Mutating an antibody against a WGR domain-containing protein

Our surface of interest lay on a WGR domain-containing protein from Lysobacter maris. The antibody Fv covered a cluster of acidic side chains, several aromatic rings and a few arginines, spread over helices, strands and loops.

The target sequence: MAPGKGEHFATRDIYIDYDFEEVTYRWDHRLRRIYVRFYGEIESPGAVPHDNRPFTDALRFGREITRGDYERGFPRG

The starting antibody: VH: EVQLQQSGPELVKPGASVKMSCKASGYTFTRRRMHWVKQKPGQGLEWIGYIDPSDGDTKYNEKFKGKATLTSDKSSSTAYMELSSLTSEDSAVYYCARLSHEVYWGQGTLVTVSA VL: DIVMTQSPATLSVTPGDRVSLSCRASQSIGSALHWYRQKSHESPRLLIKYASTLESGIPSRFSGSGSGSDFTLSINSVEPEDVGVYYCQNSAQFPITFGSGTKLEIK

Predicted starting complex, target first:
Amino acid sequence: MAPGKGEHFATRDIYIDYDFEEVTYRWDHRLRRIYVRFYGEIESPGAVPHDNRPFTDALRFGREITRGDYERGFPRG
Amino acid sequence: EVQLQQSGPELVKPGASVKMSCKASGYTFTRRRMHWVKQKPGQGLEWIGYIDPSDGDTKYNEKFKGKATLTSDKSSSTAYMELSSLTSEDSAVYYCARLSHEVYWGQGTLVTVSA
Amino acid sequence: DIVMTQSPATLSVTPGDRVSLSCRASQSIGSALHWYRQKSHESPRLLIKYASTLESGIPSRFSGSGSGSDFTLSINSVEPEDVGVYYCQNSAQFPITFGSGTKLEIK
Repeated sequence: MAPGKGEHFATRDIYIDYDFEEVTYRWDHRLRRIYVRFYGEIESPGAVPHDNRPFTDALRFGREITRGDYERGFPRG
Repeated sequence: EVQLQQSGPELVKPGASVKMSCKASGYTFTRRRMHWVKQKPGQGLEWIGYIDPSDGDTKYNEKFKGKATLTSDKSSSTAYMELSSLTSEDSAVYYCARLSHEVYWGQGTLVTVSA
Repeated sequence: DIVMTQSPATLSVTPGDRVSLSCRASQSIGSALHWYRQKSHESPRLLIKYASTLESGIPSRFSGSGSGSDFTLSINSVEPEDVGVYYCQNSAQFPITFGSGTKLEIK
């Protein structure tokens, strides 16, 4: 997945898998917030700042996943 | 208080194999990949590969395919690396490490290959 | 593979100096760059993550800057305890690669 999908961020939620960092992210387009879910865990409470660099790197080097993939999580035992 | 405790130094002959261990504590072993890194004396760091303890999945640097074999044992929270067909080029300190998100390094295992 | 090039190879300084260490990636890695210091006979220690985020417990005299392919680690006022070898690490994609290191010495 590459940067440059800005209009999607305004109109729908986006889910990103960043395999290198063993983490997934959820963009909530209505609240304009970023949430984090590490592999093997539930979604972390509270949003992360918009200047969160791992999220920015995830947009460049990660891959877009479905809501279902995000909600099922990436299991770790 | 995450700790990665590695096995002690090894002195081995060319052509032999060696297997070293990395025991993890302070976190749930199966939740994160364990990486291995080589450092020859006075030289830089080379990534060998990782193992995912949850399912045994591995990824290797092409340079170490056929040289290194990564395994783990969930019940003892221990990762292992075996090096085969040893030569003097394999003499190094070998580290286990968690390298994603939170970074922790073991203390290293010195391997010396000597005729 | 992403090649990480560090310069200079050795940097000899006097305590109190401000120093800068360079790391260049062979292709853009955004901000996915970590810096380590390794003291003699020790494991590497993370100093800066994601190009500019100071790791907890690291003194504020350390800072990182850059994005894309050119990165700098700065030490505002070098102290004797800062002696060691500094490595940058690609954290953007596999294989993980490190620079060849910059050795920091006190004159």

Every structure and binding effect here came from a prediction model, not from an experiment. Numbering is sequential along each chain, and residues belong to the target unless labelled heavy-chain or light-chain. Each mutant was made from the best design so far, the parent sequence.

The first mutant changed heavy-chain arginine 32 to tryptophan; predicted binding diminished. The arginine, in CDR-H1, had formed a salt bridge with Glu41 and a hydrogen bond to the Tyr39 backbone. The mutant could not be placed reliably, but losing that charge pairing was a plausible cause.

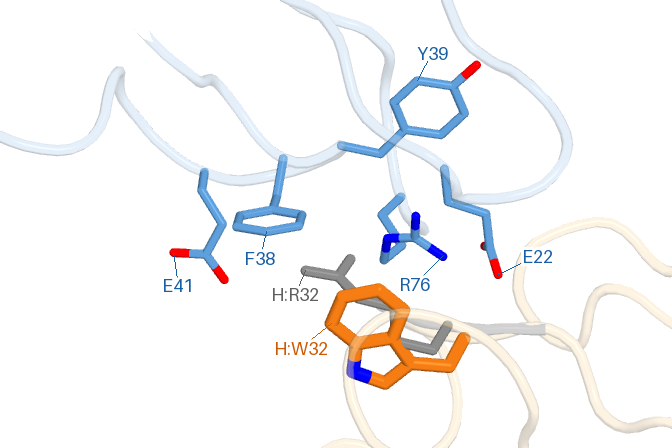
Heavy-chain arginine 32 (old, gray) to tryptophan (new, orange), with target Tyr39, Glu41 and Arg76 in blue. Each close-up shows one of several predicted models, with close polar atoms joined by dashes; the text goes by what most predictions agree on, which may be fewer bonds.

Given heavy-chain arginine 31 to lysine and heavy-chain histidine 101 to phenylalanine, the model expected essentially unaltered binding. The lysine exchanged packing against Arg76 for a salt bridge with Glu41. The phenylalanine, like the histidine, lay against Phe38 and bonded to Glu21 through its backbone. Neither was kept.

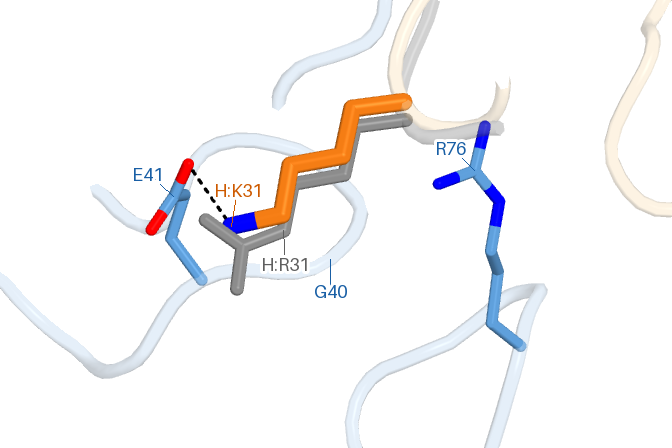
Heavy-chain arginine 31 to lysine, with target Gly40, Glu41 and Arg76.

For heavy-chain arginine 31 to asparagine, the predicted direction of binding was upward. The asparagine rested on Gly40 instead of Arg76. Removing a positive charge near Arg76 may have helped, something lysine had not done. This became the parent sequence.

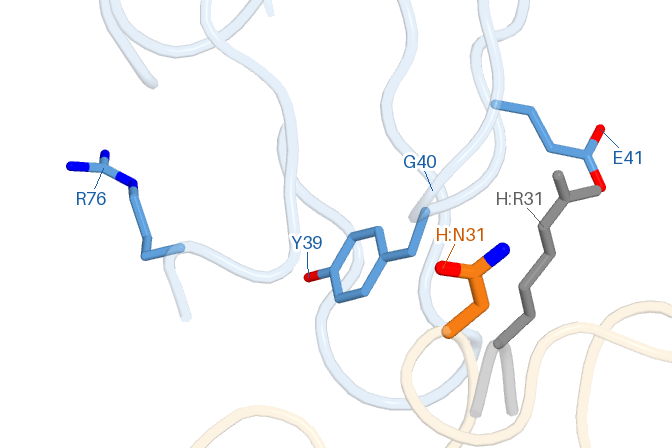
Heavy-chain arginine 31 to asparagine, with target Gly40 and Arg76.

In this model, light-chain alanine 32 to glycine with light-chain glutamine 93 to isoleucine left the antibody better at binding. The glycine preserved a backbone hydrogen bond to Asp57. In CDR-L3, the glutamine had only grazed Phe20, whereas isoleucine settled against Phe61, a natural hydrophobic pairing. Hydrogen bonds also appeared elsewhere, including one from the light-chain Ala92 backbone to Tyr18. Neither mutation could be credited alone, and both entered the parent sequence.

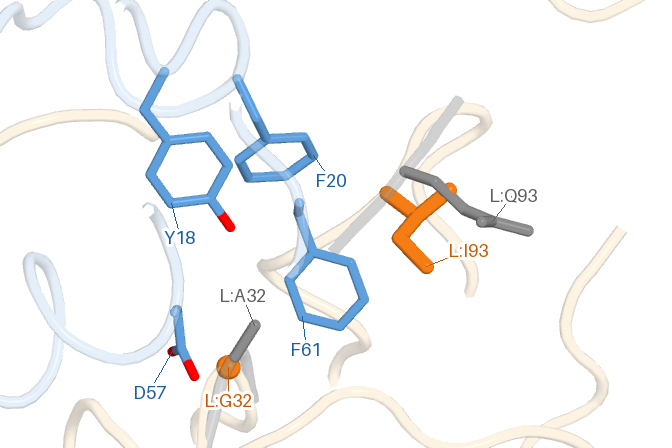
Light-chain alanine 32 to glycine and glutamine 93 to isoleucine, with target Tyr18, Phe20, Asp57 and Phe61.

Next came heavy-chain serine 100 to asparagine and light-chain serine 52 to lysine; binding held about steady, per the model. The asparagine swapped a hydrogen bond to Glu22 for one to the Phe20 backbone. The lysine lost serine's hydrogen bond to Arg53 and scarcely reached it. The parent sequence stayed.

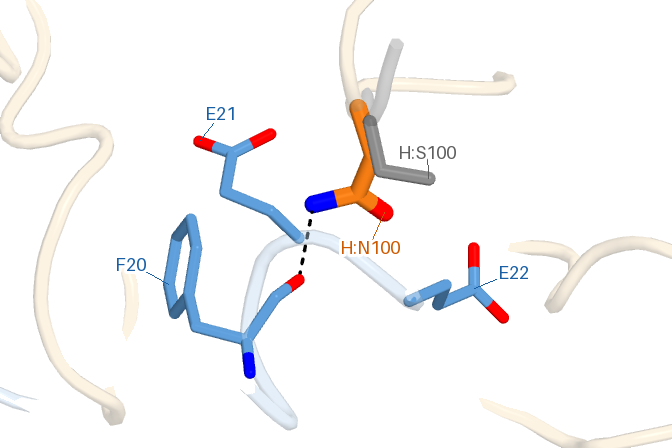
Heavy-chain serine 100 to asparagine, with target Phe20, Glu21 and Glu22.

Another mutant changed light-chain alanine 92 to leucine; computed binding weakened. Leucine retained the Tyr18 and Phe61 contacts and also touched Asp57, but the heavy chain lost two backbone hydrogen bonds and a salt bridge to Arg76. The added bulk may have shifted the whole antibody.

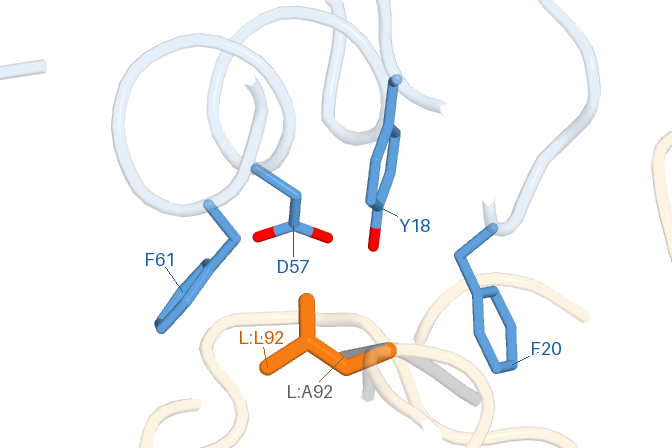
Light-chain alanine 92 to leucine, with target Tyr18, Asp57 and Phe61.

Given light-chain glycine 30 to alanine, the model expected much the same binding. Alanine leaned on Phe61, which glycine had only brushed, while light-chain Ser31 stopped packing against Arg53. The two effects perhaps cancelled, and glycine stayed.

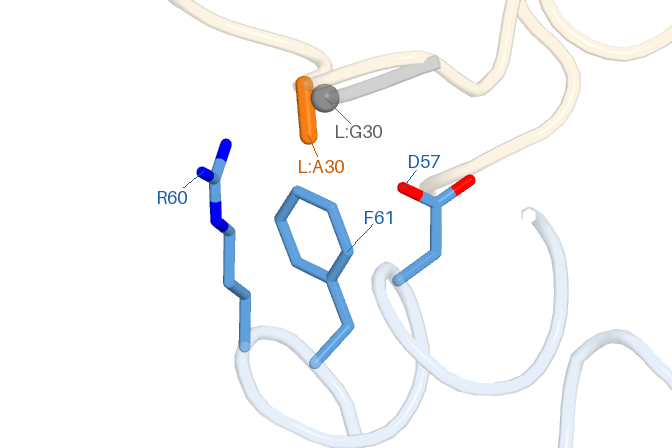
Light-chain glycine 30 to alanine, with target Asp57, Arg60 and Phe61.

For heavy-chain serine 54 to aspartate, predicted binding moved in neither direction. This CDR-H2 position traded its hydrogen bond to Arg76 for a salt bridge, and the mutation was not kept. Pairing charges means stripping away some water, which may have offset the attraction.

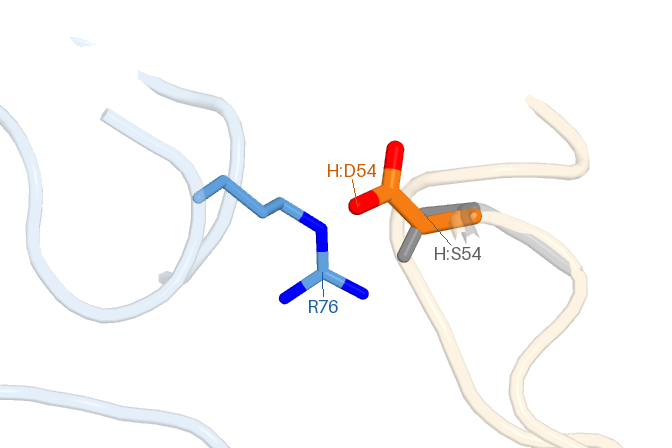
Heavy-chain serine 54 to aspartate, with target Arg76.

In this model, light-chain alanine 92 to phenylalanine appeared to make a poorer binder. The ring still met Phe61, but the backbone hydrogen bond to Tyr18 disappeared, as did two heavy-chain backbone bonds to Arg76. Again, crowding seemed likely.

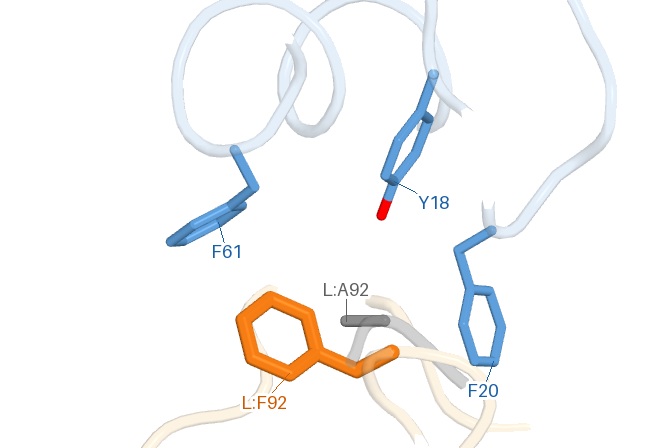
Light-chain alanine 92 to phenylalanine, with target Tyr18, Phe20 and Phe61.

Then came heavy-chain asparagine 31 to tyrosine and light-chain serine 28 to glutamate; binding dropped, per the model. Tyrosine gained a hydrogen bond to the Gly40 backbone but lost its own backbone bond to Arg76, and heavy-chain Asp52 lost its salt bridge there. The glutamate, like serine, only skimmed Arg60 and Phe61. The contacts cast suspicion on the tyrosine, though it was not tested alone.

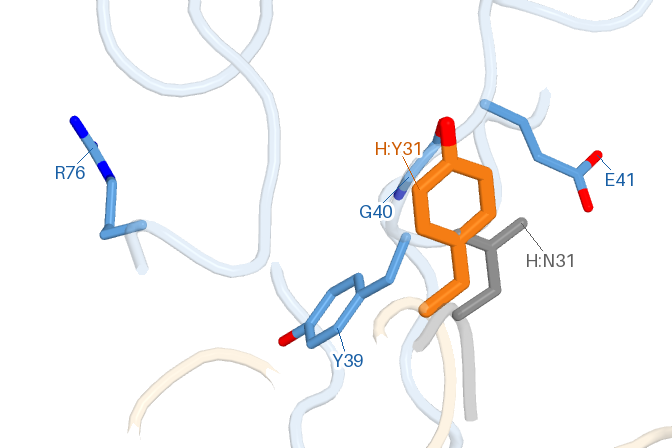
Heavy-chain asparagine 31 to tyrosine, with target Gly40 and Arg76.

The next mutant changed light-chain alanine 92 to tryptophan; predicted binding diminished. Contact with Phe61 survived, but the Tyr18 hydrogen bond went, along with bonds elsewhere to Glu21, Asp57 and Arg76. Leucine, phenylalanine and tryptophan together suggested that this position had little room.

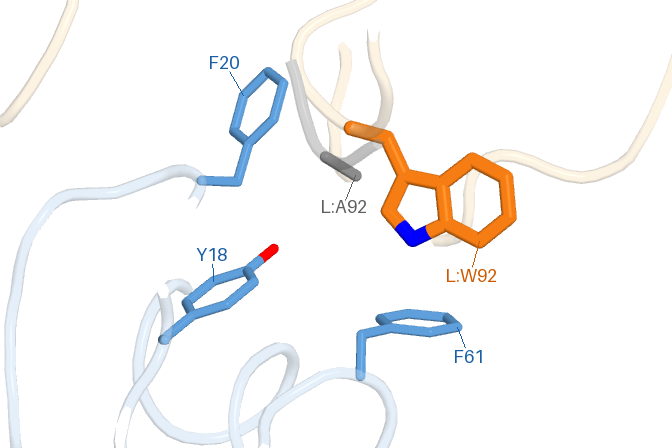
Light-chain alanine 92 to tryptophan, with target Tyr18, Phe20 and Phe61.

Given light-chain glycine 32 to serine, the model expected weaker binding. Serine kept the backbone bond to Asp57 and added hydrogen bonds to Tyr18 and Asp57, yet light-chain Ala92 lost its bond to Tyr18. The new hydroxyl may have displaced a better arrangement.

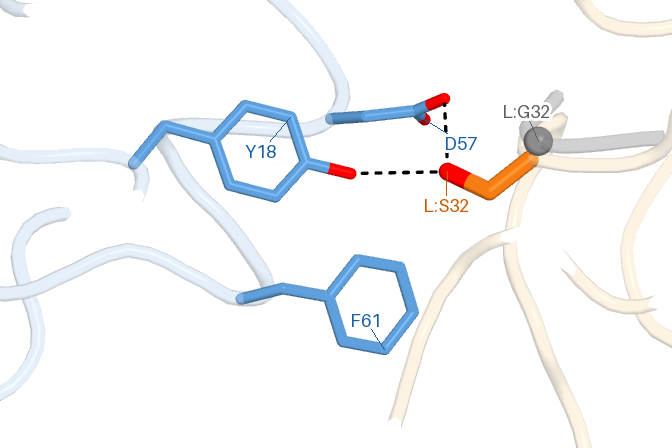
Light-chain glycine 32 to serine, with target Tyr18 and Asp57.

For heavy-chain arginine 33 to glutamine with light-chain isoleucine 96 to phenylalanine, the predicted direction was steeply downward. The arginine had formed salt bridges with Asp19 and Glu22, and the isoleucine had rested on Phe20. No dependable structure emerged, so lost charge, added bulk or both could have been responsible.

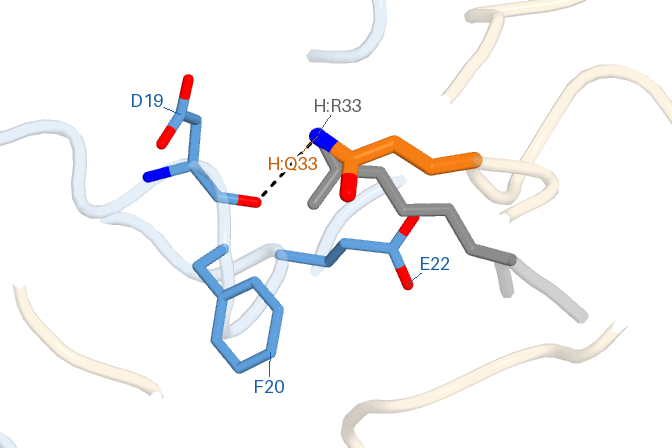
Heavy-chain arginine 33 to glutamine, with target Asp19, Phe20 and Glu22.

In this model, heavy-chain arginine 32 to isoleucine with light-chain glycine 32 to aspartate left the antibody far worse at binding. Its placement was again uncertain. Isoleucine could not supply the salt bridge to Glu41, and aspartate presumably brought a repelling charge close to Asp57, glycine's partner.

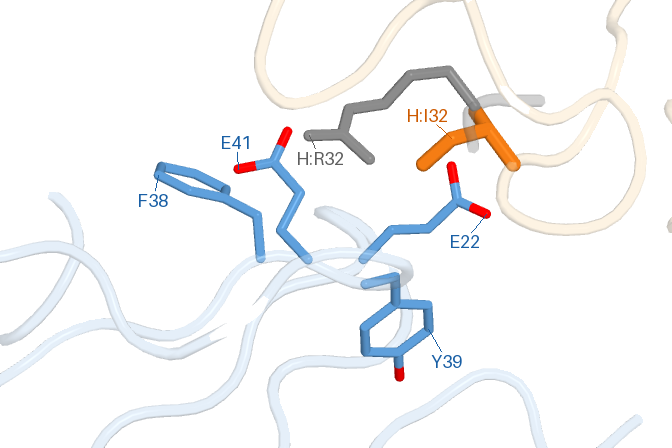
Heavy-chain arginine 32 to isoleucine, with target Glu22, Tyr39 and Glu41.

Heavy-chain arginine 33 to lysine was tried with light-chain serine 28 to aspartate; binding rose, per the model. Lysine kept the salt bridges to Asp19 and Glu22, and neighbouring heavy-chain Arg32 gained one to Glu22. The aspartate formed a salt bridge with Arg60, which neither serine nor glutamate had made. These pairings may have outweighed the loss of two heavy-chain backbone bonds to Arg76. Both mutations were kept, their separate contributions unknown.

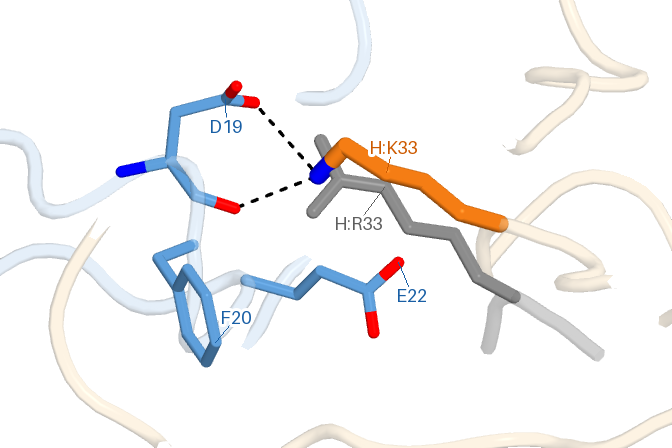
Heavy-chain arginine 33 to lysine, with target Asp19, Phe20 and Glu22.

That mutant was the best overall, predicted to bind far better than the start, with moderate confidence in its interface. It carried heavy-chain Asn31 and Lys33, and light-chain Asp28, Gly32 and Ile93.

Its sequence: VH: EVQLQQSGPELVKPGASVKMSCKASGYTFTNRKMHWVKQKPGQGLEWIGYIDPSDGDTKYNEKFKGKATLTSDKSSSTAYMELSSLTSEDSAVYYCARLSHEVYWGQGTLVTVSA VL: DIVMTQSPATLSVTPGDRVSLSCRASQDIGSGLHWYRQKSHESPRLLIKYASTLESGIPSRFSGSGSGSDFTLSINSVEPEDVGVYYCQNSAIFPITFGSGTKLEIK

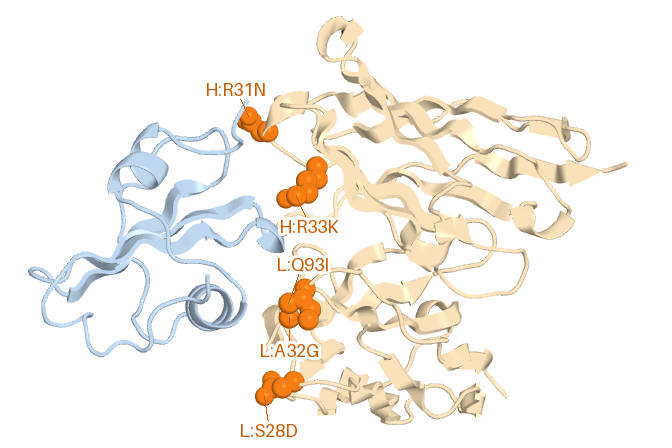
The final complex, with the target pale blue, the antibody pale orange and the mutated side chains as orange spheres.

So what did this target want? The predictions favored positive side chains at heavy-chain 32 and 33, facing Asp19, Glu22 and Glu41, beside a compact, neutral residue at heavy-chain 31. They favored hydrophobic cover for the aromatic rings: light-chain Ala92 and Ile93 on the target's Phe61, and light-chain Phe94 and Ile96 on its Phe20. Aspartate at light-chain 28 appeared to suit Arg60, and glycine at light-chain 32 to suit Asp57, although each arrived with another mutation.

The predictions argued against bulk at light-chain 92, polar or acidic side chains at light-chain 32, and removing the positive charges opposite the acidic cluster. An added hydrogen bond or salt bridge did not, by itself, guarantee better predicted binding.